# Mutating a nanobody against a Streptomyces thioredoxin-like protein

The target is a thioredoxin-like fold domain-containing protein from Streptomyces, and the sequence here may be just one domain of it. The binder is a 116-residue nanobody.

Target sequence: MTPANTTGDEGTTLYYGDLSAPHVLQVFLEMRDRASARMAKALLDTIQKGADDGKYAVKFHFAGTMDDTVGGNGDQKALGALAAASDEGQKQFIAYLGALFDHQPFPPAEDKFSQGSVLLSVAGDVDGLRSDGFDRKISDDTYLTWAGESISTFETFGLPGTPAVWFDQENIPVTTVEGEVDTDPQKFLAAIRTS

Starting nanobody: EVQLVESGGGLVQAGGSLRLFCAASGFSLRYPDMAWLRQAPGKRREWVALIDQDGKGYYADSVKDRFTISRDNAKNTVSLQMNSLKPEDTAIYFCARSPPVPRFLWGQGTQVTVSS

Folding the sequences together gives this model.
């Protein structure tokens, strides 16, 4: 079963914006990754605004390496919940993505995204997202298998880690050489304007 | 090249202590979250402890109050102080970045054996 607002041959890539836009921004994240949460907190609004202005469409790619190494399935469950939010609309999807990162469990072994009740509680922060239909998709794990396929698609990119951003296939640095997340929206905007 | 090397394991009697070390080369341990994992014979690898970039440690329930994770930025090392050791702590202990990146192969680990 494939959620709304997906692209790629297998329908495994969630997108935001209009795919006819002149540019494509590819954003690579992991829901259980603290660095991904820091980047989203700093840049997600700026990224969304560029897509809303028609400058690019955004393709979102999600890793699941914490599920493999720490155990649990919070990466996969959270991605399945994002898929359910995408069925409600792109605005709901991106608002829910931000809300999930704002409530990211820590330390990683506290795999609270594996709990449907936690996913539903966070969804309450997003206007109009909760409904009998949305809630049932979370409770029934409607998109859990699709989320696993989407994580497998992420692995085909061969990235050294998350977060990462590509603008028209060109890497835009979002971490320093020492691995610290660069949180400056103006530096980000300057980098995508000149490519 | 990027490398993580574990050391400090050995044989110890129950109730004893050991200190494990993780040395990094090719990258800085200053900013990433770092973790210790362990694998007992016939078991899956499991999380033991994590230290965040601010130096705060987090622990699995099975080792809480007995183990302390710390970092030494000057030496580019992370360590695990293990006190009040029990036979169930017997395992190979591995150091890893959290989340793991593909370039950091799992090292050989360091064996900890706790005899009763």
């Amino acid at each position: 079963m494939t959620p709304a607002n997906t692209t790629g041959d297998e329908g495994t890539t969630l997108y935001y914006g209009d795919l006819s836009a002149p540019h494509v921004l590819q954003v690579f994240l992991e829901m259980r990754d603290r660095a991904s949460a820091r980047m989203a907190k700093a840049l997600l609004d700026t990224i969304q605004k560029g897509a809303d202005d028609g400058k690019y469409a955004v393709k979102f790619h999600f890793a699941g390496t914490m599920d493999d190494t720490v155990g649990g399935n919070g990466d996969q469950k959270a991605l399945g919940a994002l898929a359910a939010a995408s069925d409600e609309g792109q605005k709901q999807f991106i608002a829910y993505l931000g809300a999930l990162f704002d409530h990211q469990p820590f330390p990683p072994a506290e795999d609270k995204f594996s709990q449907g009740s936690v996913l539903l509680s966070v969804a309450g922060d997003v206007d109009g997202l909760r409904s009998d239909g949305f809630d049932r998709k979370i409770s029934d794990d409607t998109y859990l298998t699709w989320a696993g396929e989407s994580i497998s698609t992420f692995e085909t990119f061969g990235l050294p880690g998350t977060p990462a951003v590509w603008f028209d296939q060109e890497n835009i640095p979002v971490t320093t050489v020492e691995g610290e997340v660069d949180t400056d929206p103006q530096k980000f905007l300057a980098a995508i304007r000149t490519s | 090249e990027v490398q993580l090397v574990e050391s400090g394991g050995g044989l110890v009697q129950a109730g004893g202590s050991l200190r494990l070390f993780c040395a990094a080369s090719g990258f800085s341990l200053r900013y990433p979250d770092m973790a210790w994992l362990r694998q007992a014979p016939g078991k899956r690898r499991e999380w033991v402890a994590l230290i965040d970039q601010d130096g705060k440690g987090y622990y699995a329930d099975s080792v809480k109050d007995r183990f302390t994770i710390s970092r030494d930025n000057a030496k580019n090392t992370v360590s695990l102080q293990m006190n009040s050791l029990k036979p169930e702590d017997t395992a190979i202990y591995f150091c890893a970045r959290s989340p793991p990146v593909p370039r950091f192969l799992w090292g050989q680990g360091t064996q900890v054996t706790v005899s009763s």

The site combines helical target residues, including Arg34, Thr65, Met66 and Thr69, with loops around Phe106, Pro160 and Glu178. Numbering runs sequentially along each chain and follows no antibody scheme.

Every structure and binding outcome described here is computed, with nothing measured. Each mutant is compared with the parent sequence, meaning the best design up to that point.

## Pro100 to Gly

Does the Pro100 to Gly mutant outperform the parent sequence at binding? No, they are predicted to perform alike. In the binder's CDR3 loop, Pro100 rests against target Thr69, whereas glycine only grazes target Asp33 and Thr162. The pose shifts, and target Pro160 trades packing with binder Val101 for a backbone hydrogen bond with binder Arg103. The parent stays.

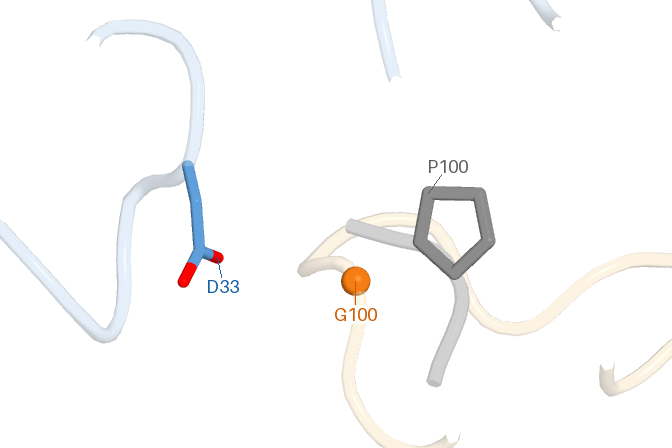
Pro100 to Gly near target Asp33, with the old binder laid onto the new pose, the old side chain gray, the new residue orange and the target blue. In every panel, a dashed line is a polar contact in that particular model; a bond that most other predictions lack is treated as absent in the text.

## Pro100 to Gly and Pro102 to Phe

What does combining Pro100 to Gly with Pro102 to Phe do to predicted affinity? It raises it, and both mutations are kept. Pro102 hardly reached target Pro160, while phenylalanine lies against target Glu178 and Gly179. In the shifted pose, binder Gly100 and Val101 form backbone hydrogen bonds with target Thr162. Glycine alone was neutral, so adding Phe102 makes the difference, though it may depend on the glycine's flexibility.

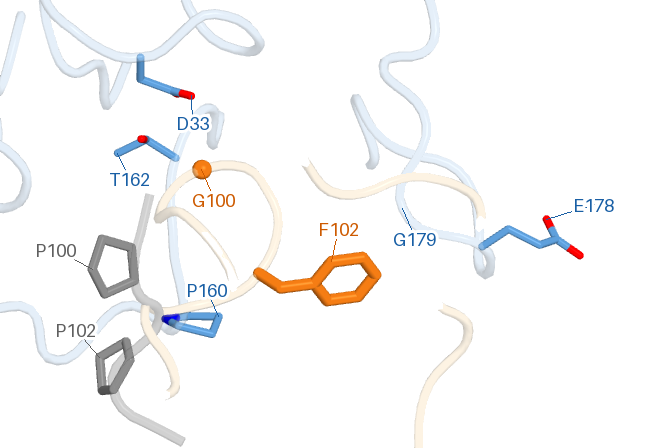
Pro100 to Gly and Pro102 to Phe near target Thr162, Glu178 and Gly179, with the old binder laid onto the new pose.

## Phe102 to Leu

Following Phe102 to Leu, how does the binder compare with the parent sequence? It is predicted to bind worse. Leucine only skims target Pro160, Val177 and Glu178, giving up the ring's packing on Glu178 and Gly179. A flat ring probably fits better over glycine, which leaves its backbone exposed.

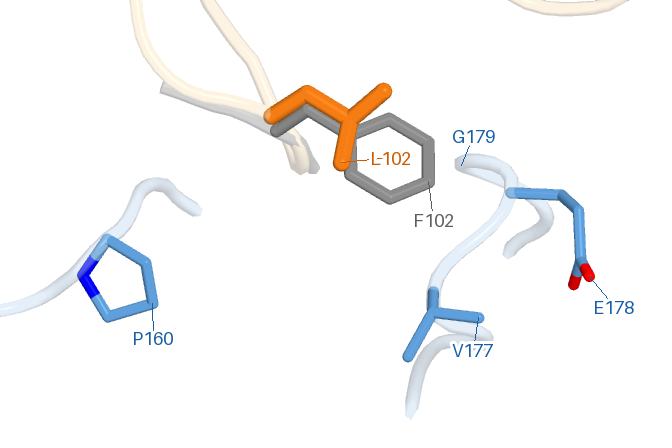
Phe102 to Leu beside target Pro160, Val177, Glu178 and Gly179.

## Phe102 to Val

What is the expected affinity change for Phe102 to Val? A decrease. The shorter valine also loses the packing against target Glu178 and Gly179, and merely brushes Pro160 and Gly161. Being hydrophobic seems insufficient here, and Phe102 stays.

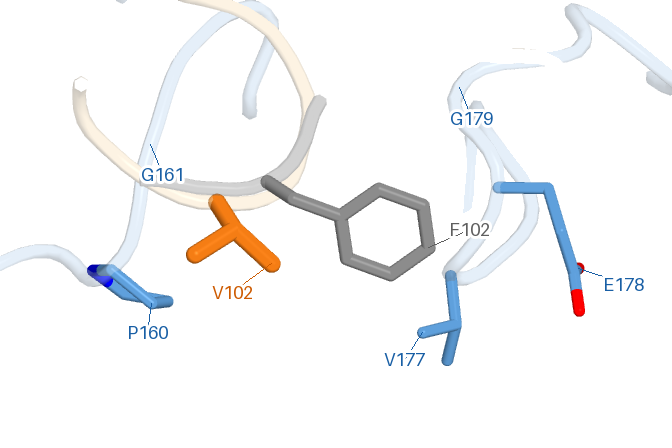
Phe102 to Val beside target Pro160, Gly161, Glu178 and Gly179.

## Tyr58 to His and Arg103 to His

Is the mutant with Tyr58 to His and Arg103 to His worse at binding than the parent sequence? Yes, it is predicted to be worse. In CDR2, His58 still meets target Phe106 and Pro107. In CDR3, His103 keeps arginine's contacts with target Pro160 and adds hydrogen bonds to the backbone of Leu159 and Pro160. These contacts do not explain the decline.

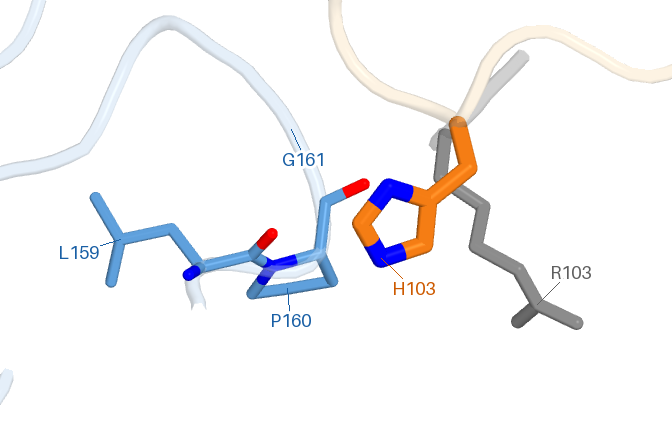
Arg103 to His alongside target Leu159, Pro160 and Gly161.

## Ser98 to Leu

Does the Ser98 to Leu mutant outperform the parent sequence? Yes, it is predicted to bind better, and it becomes the new parent. This CDR3 serine lightly touches target Met66, and leucine touches target Val70 and Pro108 just as lightly. A larger nonpolar side chain may suit those hydrophobic neighbours, but such faint contacts leave the reason uncertain.

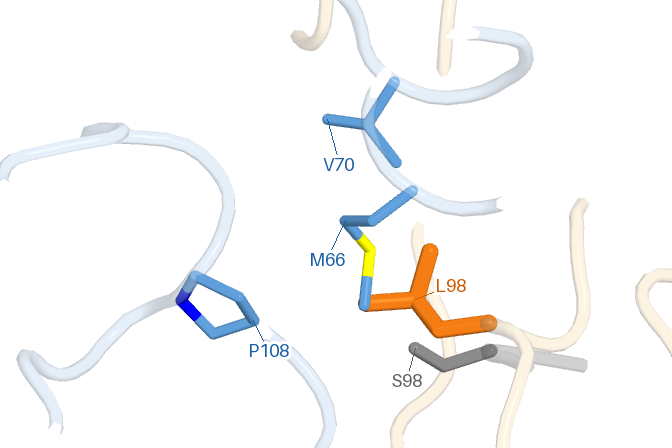
Ser98 to Leu among target Met66, Val70 and Pro108.

## Asp33 to Tyr and Pro99 to Arg

What do binder mutations Asp33 to Tyr and Pro99 to Arg do to predicted affinity? They lower it sharply. In the parent, CDR1's Asp33 forms a salt bridge with target Arg34 and contacts Phe106, while CDR3's Pro99 sits against target Thr65 and Met66. The mutant cannot be placed reliably on the target, so its contacts are unknown.

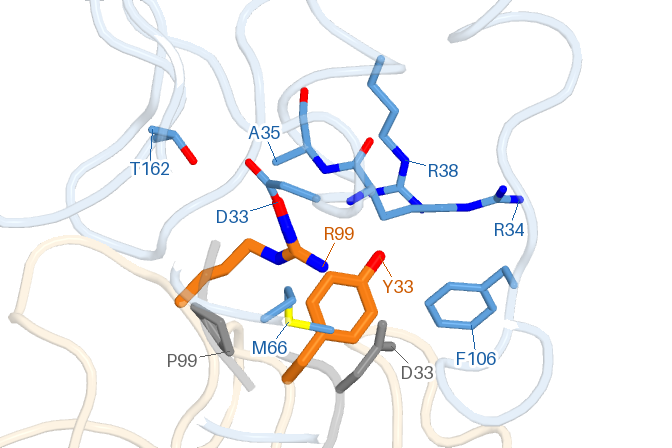
Binder Asp33 to Tyr and Pro99 to Arg, with target residues including Arg34, Met66 and Phe106.

## Phe104 to Pro

After Phe104 to Pro, how does the binder compare with the parent sequence? It is predicted to bind better, and the proline is carried forward. This CDR3 position moves its contact from target Thr69 to Thr65, while binder Pro99 and Trp106 take up packing against Thr69. Proline restricts the backbone, which may hold the loop in a shape that fits this helix.

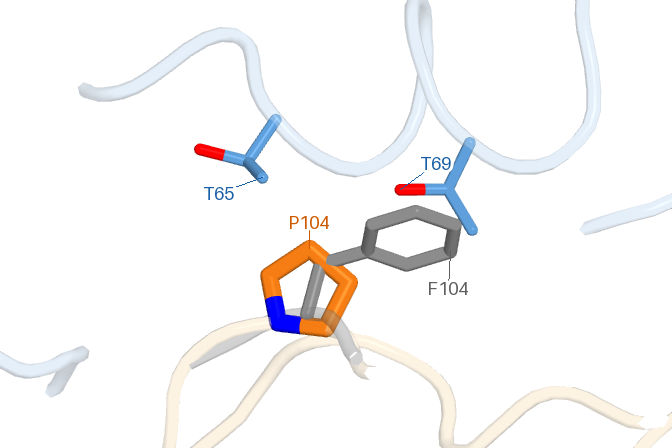
Phe104 to Pro next to target Thr65 and Thr69.

## Tyr31 to Leu and Tyr58 to Gln

What affinity change is expected from Tyr31 to Leu with Tyr58 to Gln? A large decrease. In CDR1, Leu31 still covers target Glu178 to Glu180, and binder Arg30 gains a salt bridge to Glu180. Gln58 keeps target Pro107 but loses Phe106, and binder Leu50 loses Pro107. Removing aromatic surface may be the cost, though neither mutation is tested alone.

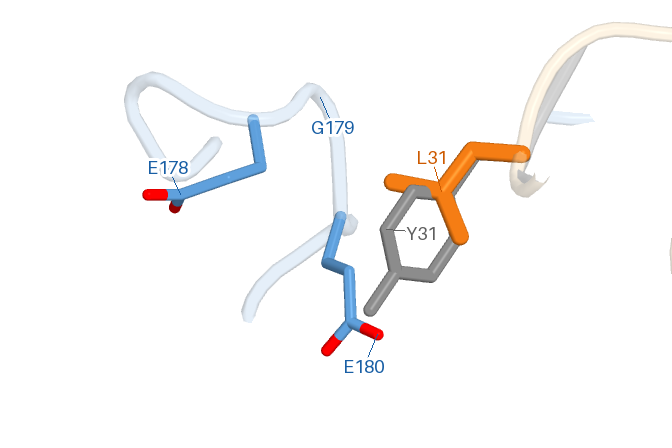
Tyr31 to Leu beside target Glu178, Gly179 and Glu180.

## Val101 to Gly and Phe102 to Val

Is the mutant with Val101 to Gly and Phe102 to Val a worse binder than the parent sequence? Yes, its computed binding is weaker. Gly101 keeps the backbone bond to target Thr162 but has no side chain to press on Thr175 and Gly179. Val102 makes only glancing contacts. It was already unfavorable in an earlier parent, so the glycine's share is unclear.

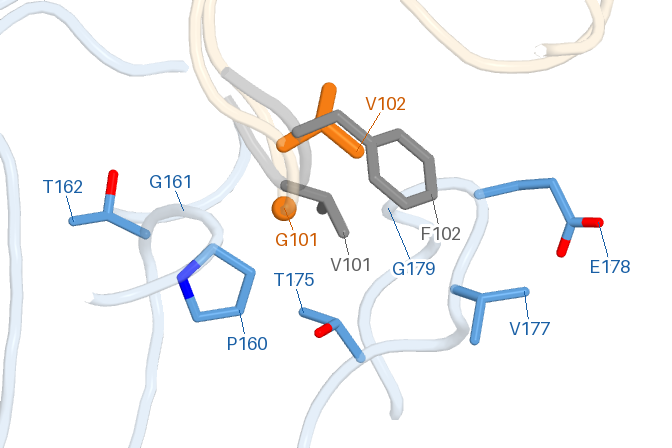
Val101 to Gly and Phe102 to Val near target Thr162, Thr175, Glu178 and Gly179.

## Tyr58 to Phe and Gly100 to Glu

Does the mutant with Tyr58 to Phe and Gly100 to Glu outperform the parent sequence? No, predicted binding is similar, and the parent stays. Phe58 holds target Phe106 and Pro107 without tyrosine's hydroxyl. Glu100 loses the backbone bond to target Thr162 and approaches the like charge of target Asp33, but it contacts Ala35 and forms a salt bridge with Arg38. These effects may cancel.

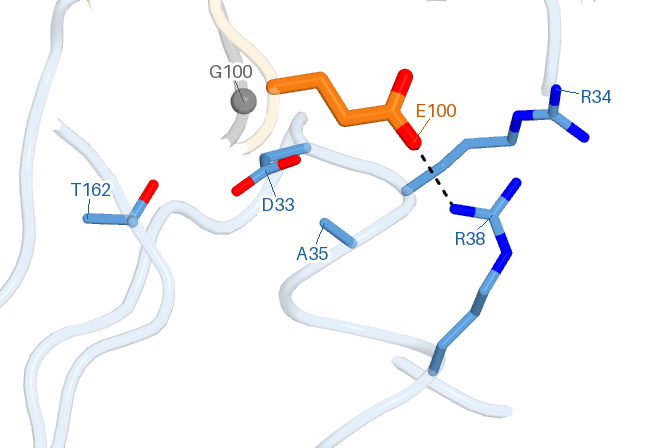
Gly100 to Glu near target Asp33, Ala35, Arg38 and Thr162.

## Gly100 to Tyr and Arg103 to Val

What do Gly100 to Tyr and Arg103 to Val do to modelled affinity? They lower it greatly. Tyr100 leans on target Arg34, Ala35 and Arg38 and hydrogen bonds to Arg38, but the bond to Thr162 disappears. Val103 keeps target Pro160, yet lacks the bonds that arginine makes in this parent to the backbone of target Gly158 and Leu159. Either loss could contribute.

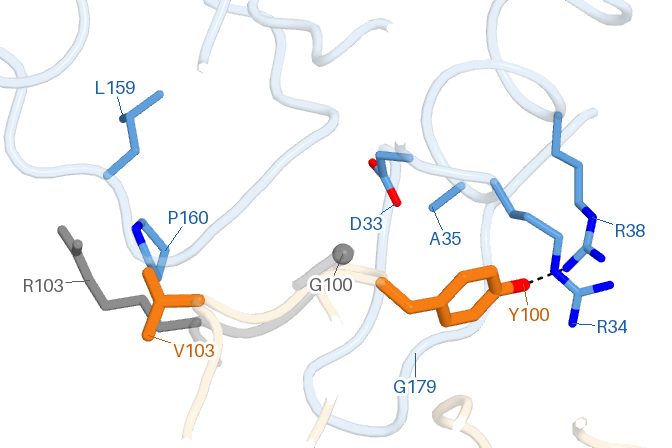
Gly100 to Tyr and Arg103 to Val near target Arg34, Arg38, Leu159 and Pro160.

## Phe102 to Tyr

Following Phe102 to Tyr, how does the binder compare with the parent sequence? It is predicted to bind comparably, so phenylalanine stays. Tyrosine still covers target Gly179 and swaps packing on Glu178 for a hydrogen bond to the Val177 backbone, while binder Tyr31 loses touch with Gly179. Together with the leucine and valine mutants, this suggests that the ring is what matters.

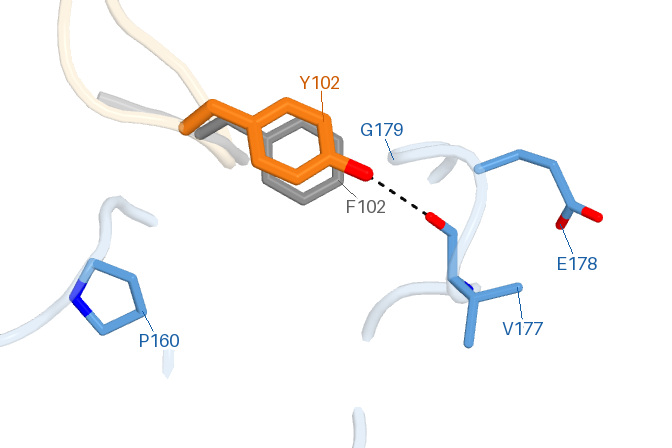
Phe102 to Tyr beside target Pro160, Val177, Glu178 and Gly179.

## Val101 to Asn

What is the expected affinity change for Val101 to Asn? A decrease. The polar asparagine retains the backbone bond to target Thr162 and the contact with Gly179, but loses Thr175. Next door, binder Phe102 loses its packing on target Glu178 and Gly179. Valine may therefore both fill its own space and help position the ring.

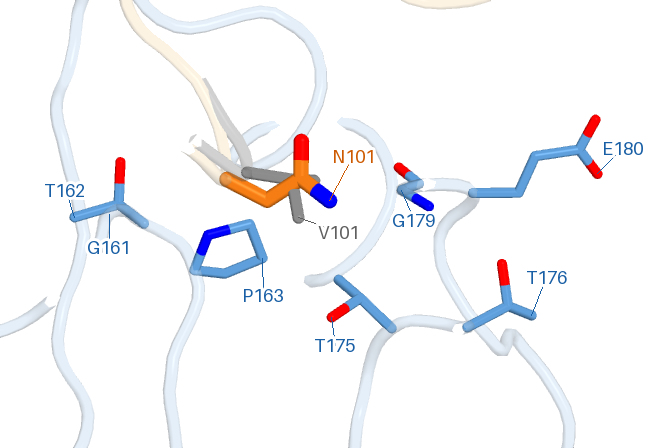
Val101 to Asn near target Thr162, Thr175 and Gly179.

## Tyr31 to Trp

Is the Tyr31 to Trp mutant worse at binding than the parent sequence? No, it is predicted to be equivalent. Both aromatic side chains lie along target Glu178, Gly179 and Glu180. The larger ring system reaches no new partner, and tyrosine is retained.

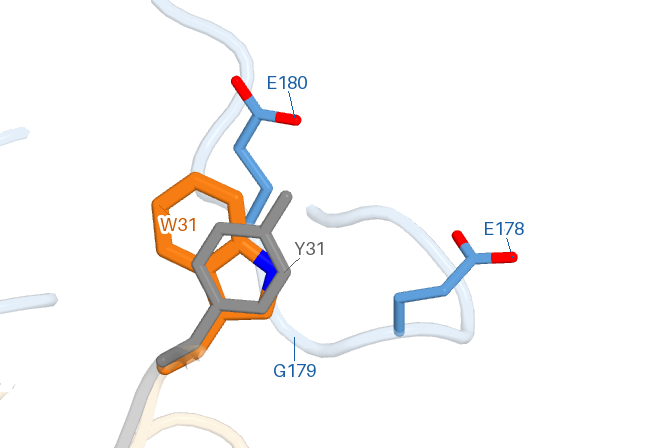
Tyr31 to Trp beside target Glu178, Gly179 and Glu180.

## Pro99 to Ser and Gly100 to Ser

Does the mutant with Pro99 to Ser and Gly100 to Ser outperform the parent sequence? No, it is predicted to bind far worse. The pose shifts, and position 99 leaves target Thr65, Met66 and Thr69 for Arg34. Ser100 loses the backbone bond to target Thr162, and binder Phe102 no longer rests on Glu178 and Gly179, so the disruption extends along CDR3.

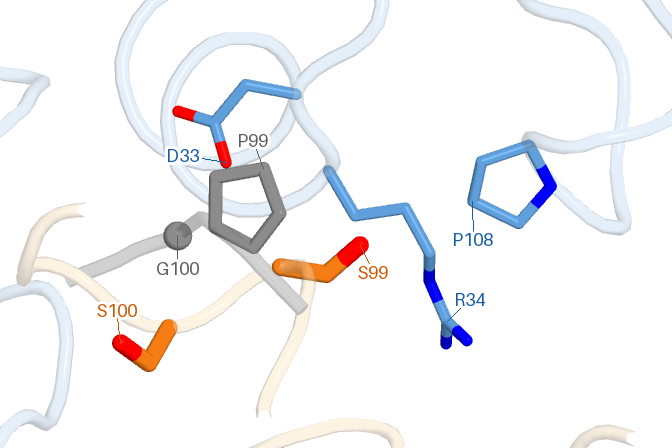
Pro99 to Ser and Gly100 to Ser near target Asp33, Arg34 and Pro108, with the old binder laid onto the new pose.

## Asp33 to Tyr

What does binder Asp33 to Tyr alone do to predicted affinity? It lowers it. Tyrosine contacts target Arg34, Phe106 and Pro108, but being neutral it cannot keep the salt bridge to Arg34. Binder Leu50 and Asp52 also lose their contacts with Phe106. The new packing apparently fails to repay those losses.

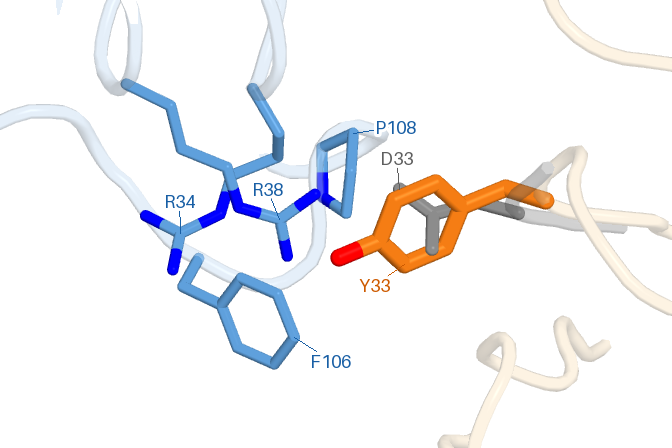
Binder Asp33 to Tyr among target Arg34, Arg38, Phe106 and Pro108.

## Pro99 to Ser

With only Pro99 to Ser, how does the binder compare with the parent sequence? Its predicted binding is far worse. Serine keeps target Met66 and hydrogen bonds to Glu30, but loses Thr65 and Thr69. Proline's rigid, nonpolar ring probably supplies both packing and loop shape. This mutation could account for the double serine mutant's large drop by itself.

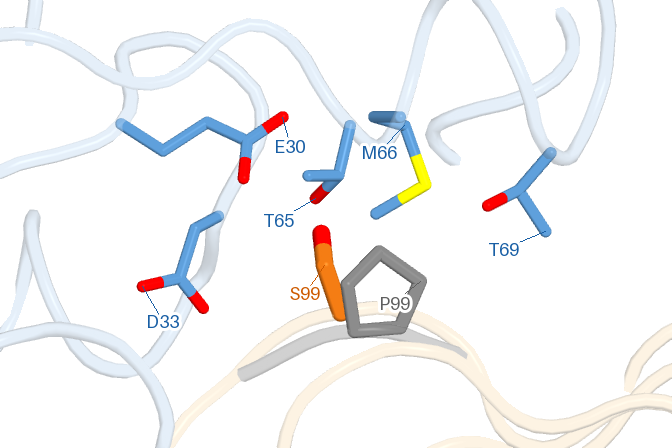
Pro99 to Ser near target Glu30, Thr65, Met66 and Thr69.

## The resulting design

The best design in the series carries Ser98 to Leu, Pro100 to Gly, Pro102 to Phe and Phe104 to Pro, all in CDR3. It is predicted to bind far better than the start, with a confidently modelled interface.

Final nanobody: EVQLVESGGGLVQAGGSLRLFCAASGFSLRYPDMAWLRQAPGKRREWVALIDQDGKGYYADSVKDRFTISRDNAKNTVSLQMNSLKPEDTAIYFCARLPGVFRPLWGQGTQVTVSS

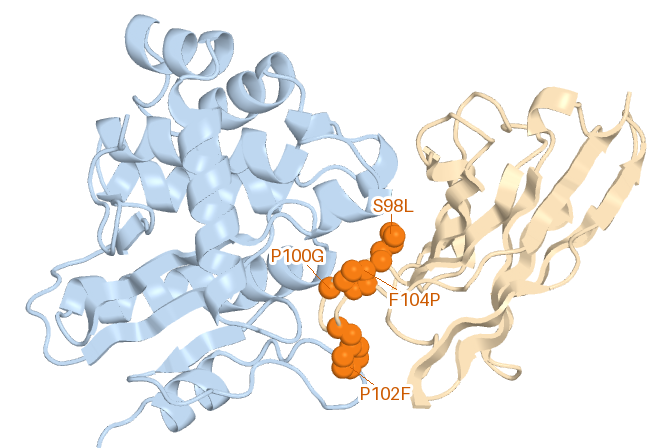
The whole final complex, with the target pale blue, the binder pale orange and side chains that differ from the start as orange spheres.

## What this target wants from a binder

The predictions favor a CDR3 that spans the target's helical patch and neighbouring loops. Against target Thr65, Met66 and Thr69, they prefer nonpolar binder residues: leucine at 98 and prolines at 99 and 104. Binder Gly100, Val101 and Arg103 hydrogen bond to the target backbone between Gly158 and Thr162, and valine also reaches Thr175. Glutamate is tolerated at 100, at least alongside Phe58. Position 102 does best with phenylalanine or tyrosine over target Gly179.

Outside CDR3, the predictions favor aspartate at binder position 33, facing target Arg34. Tyrosine and tryptophan serve equally at 31, and tyrosine or phenylalanine appears suitable at 58, against target Phe106 and Pro107.

The clearest things to avoid are serine at 99, asparagine at 101, leucine or valine at 102, and tyrosine at 33. Replacing Arg103, or removing the rings at 31 and 58, also looks risky for predicted binding, although that evidence comes only from paired mutations.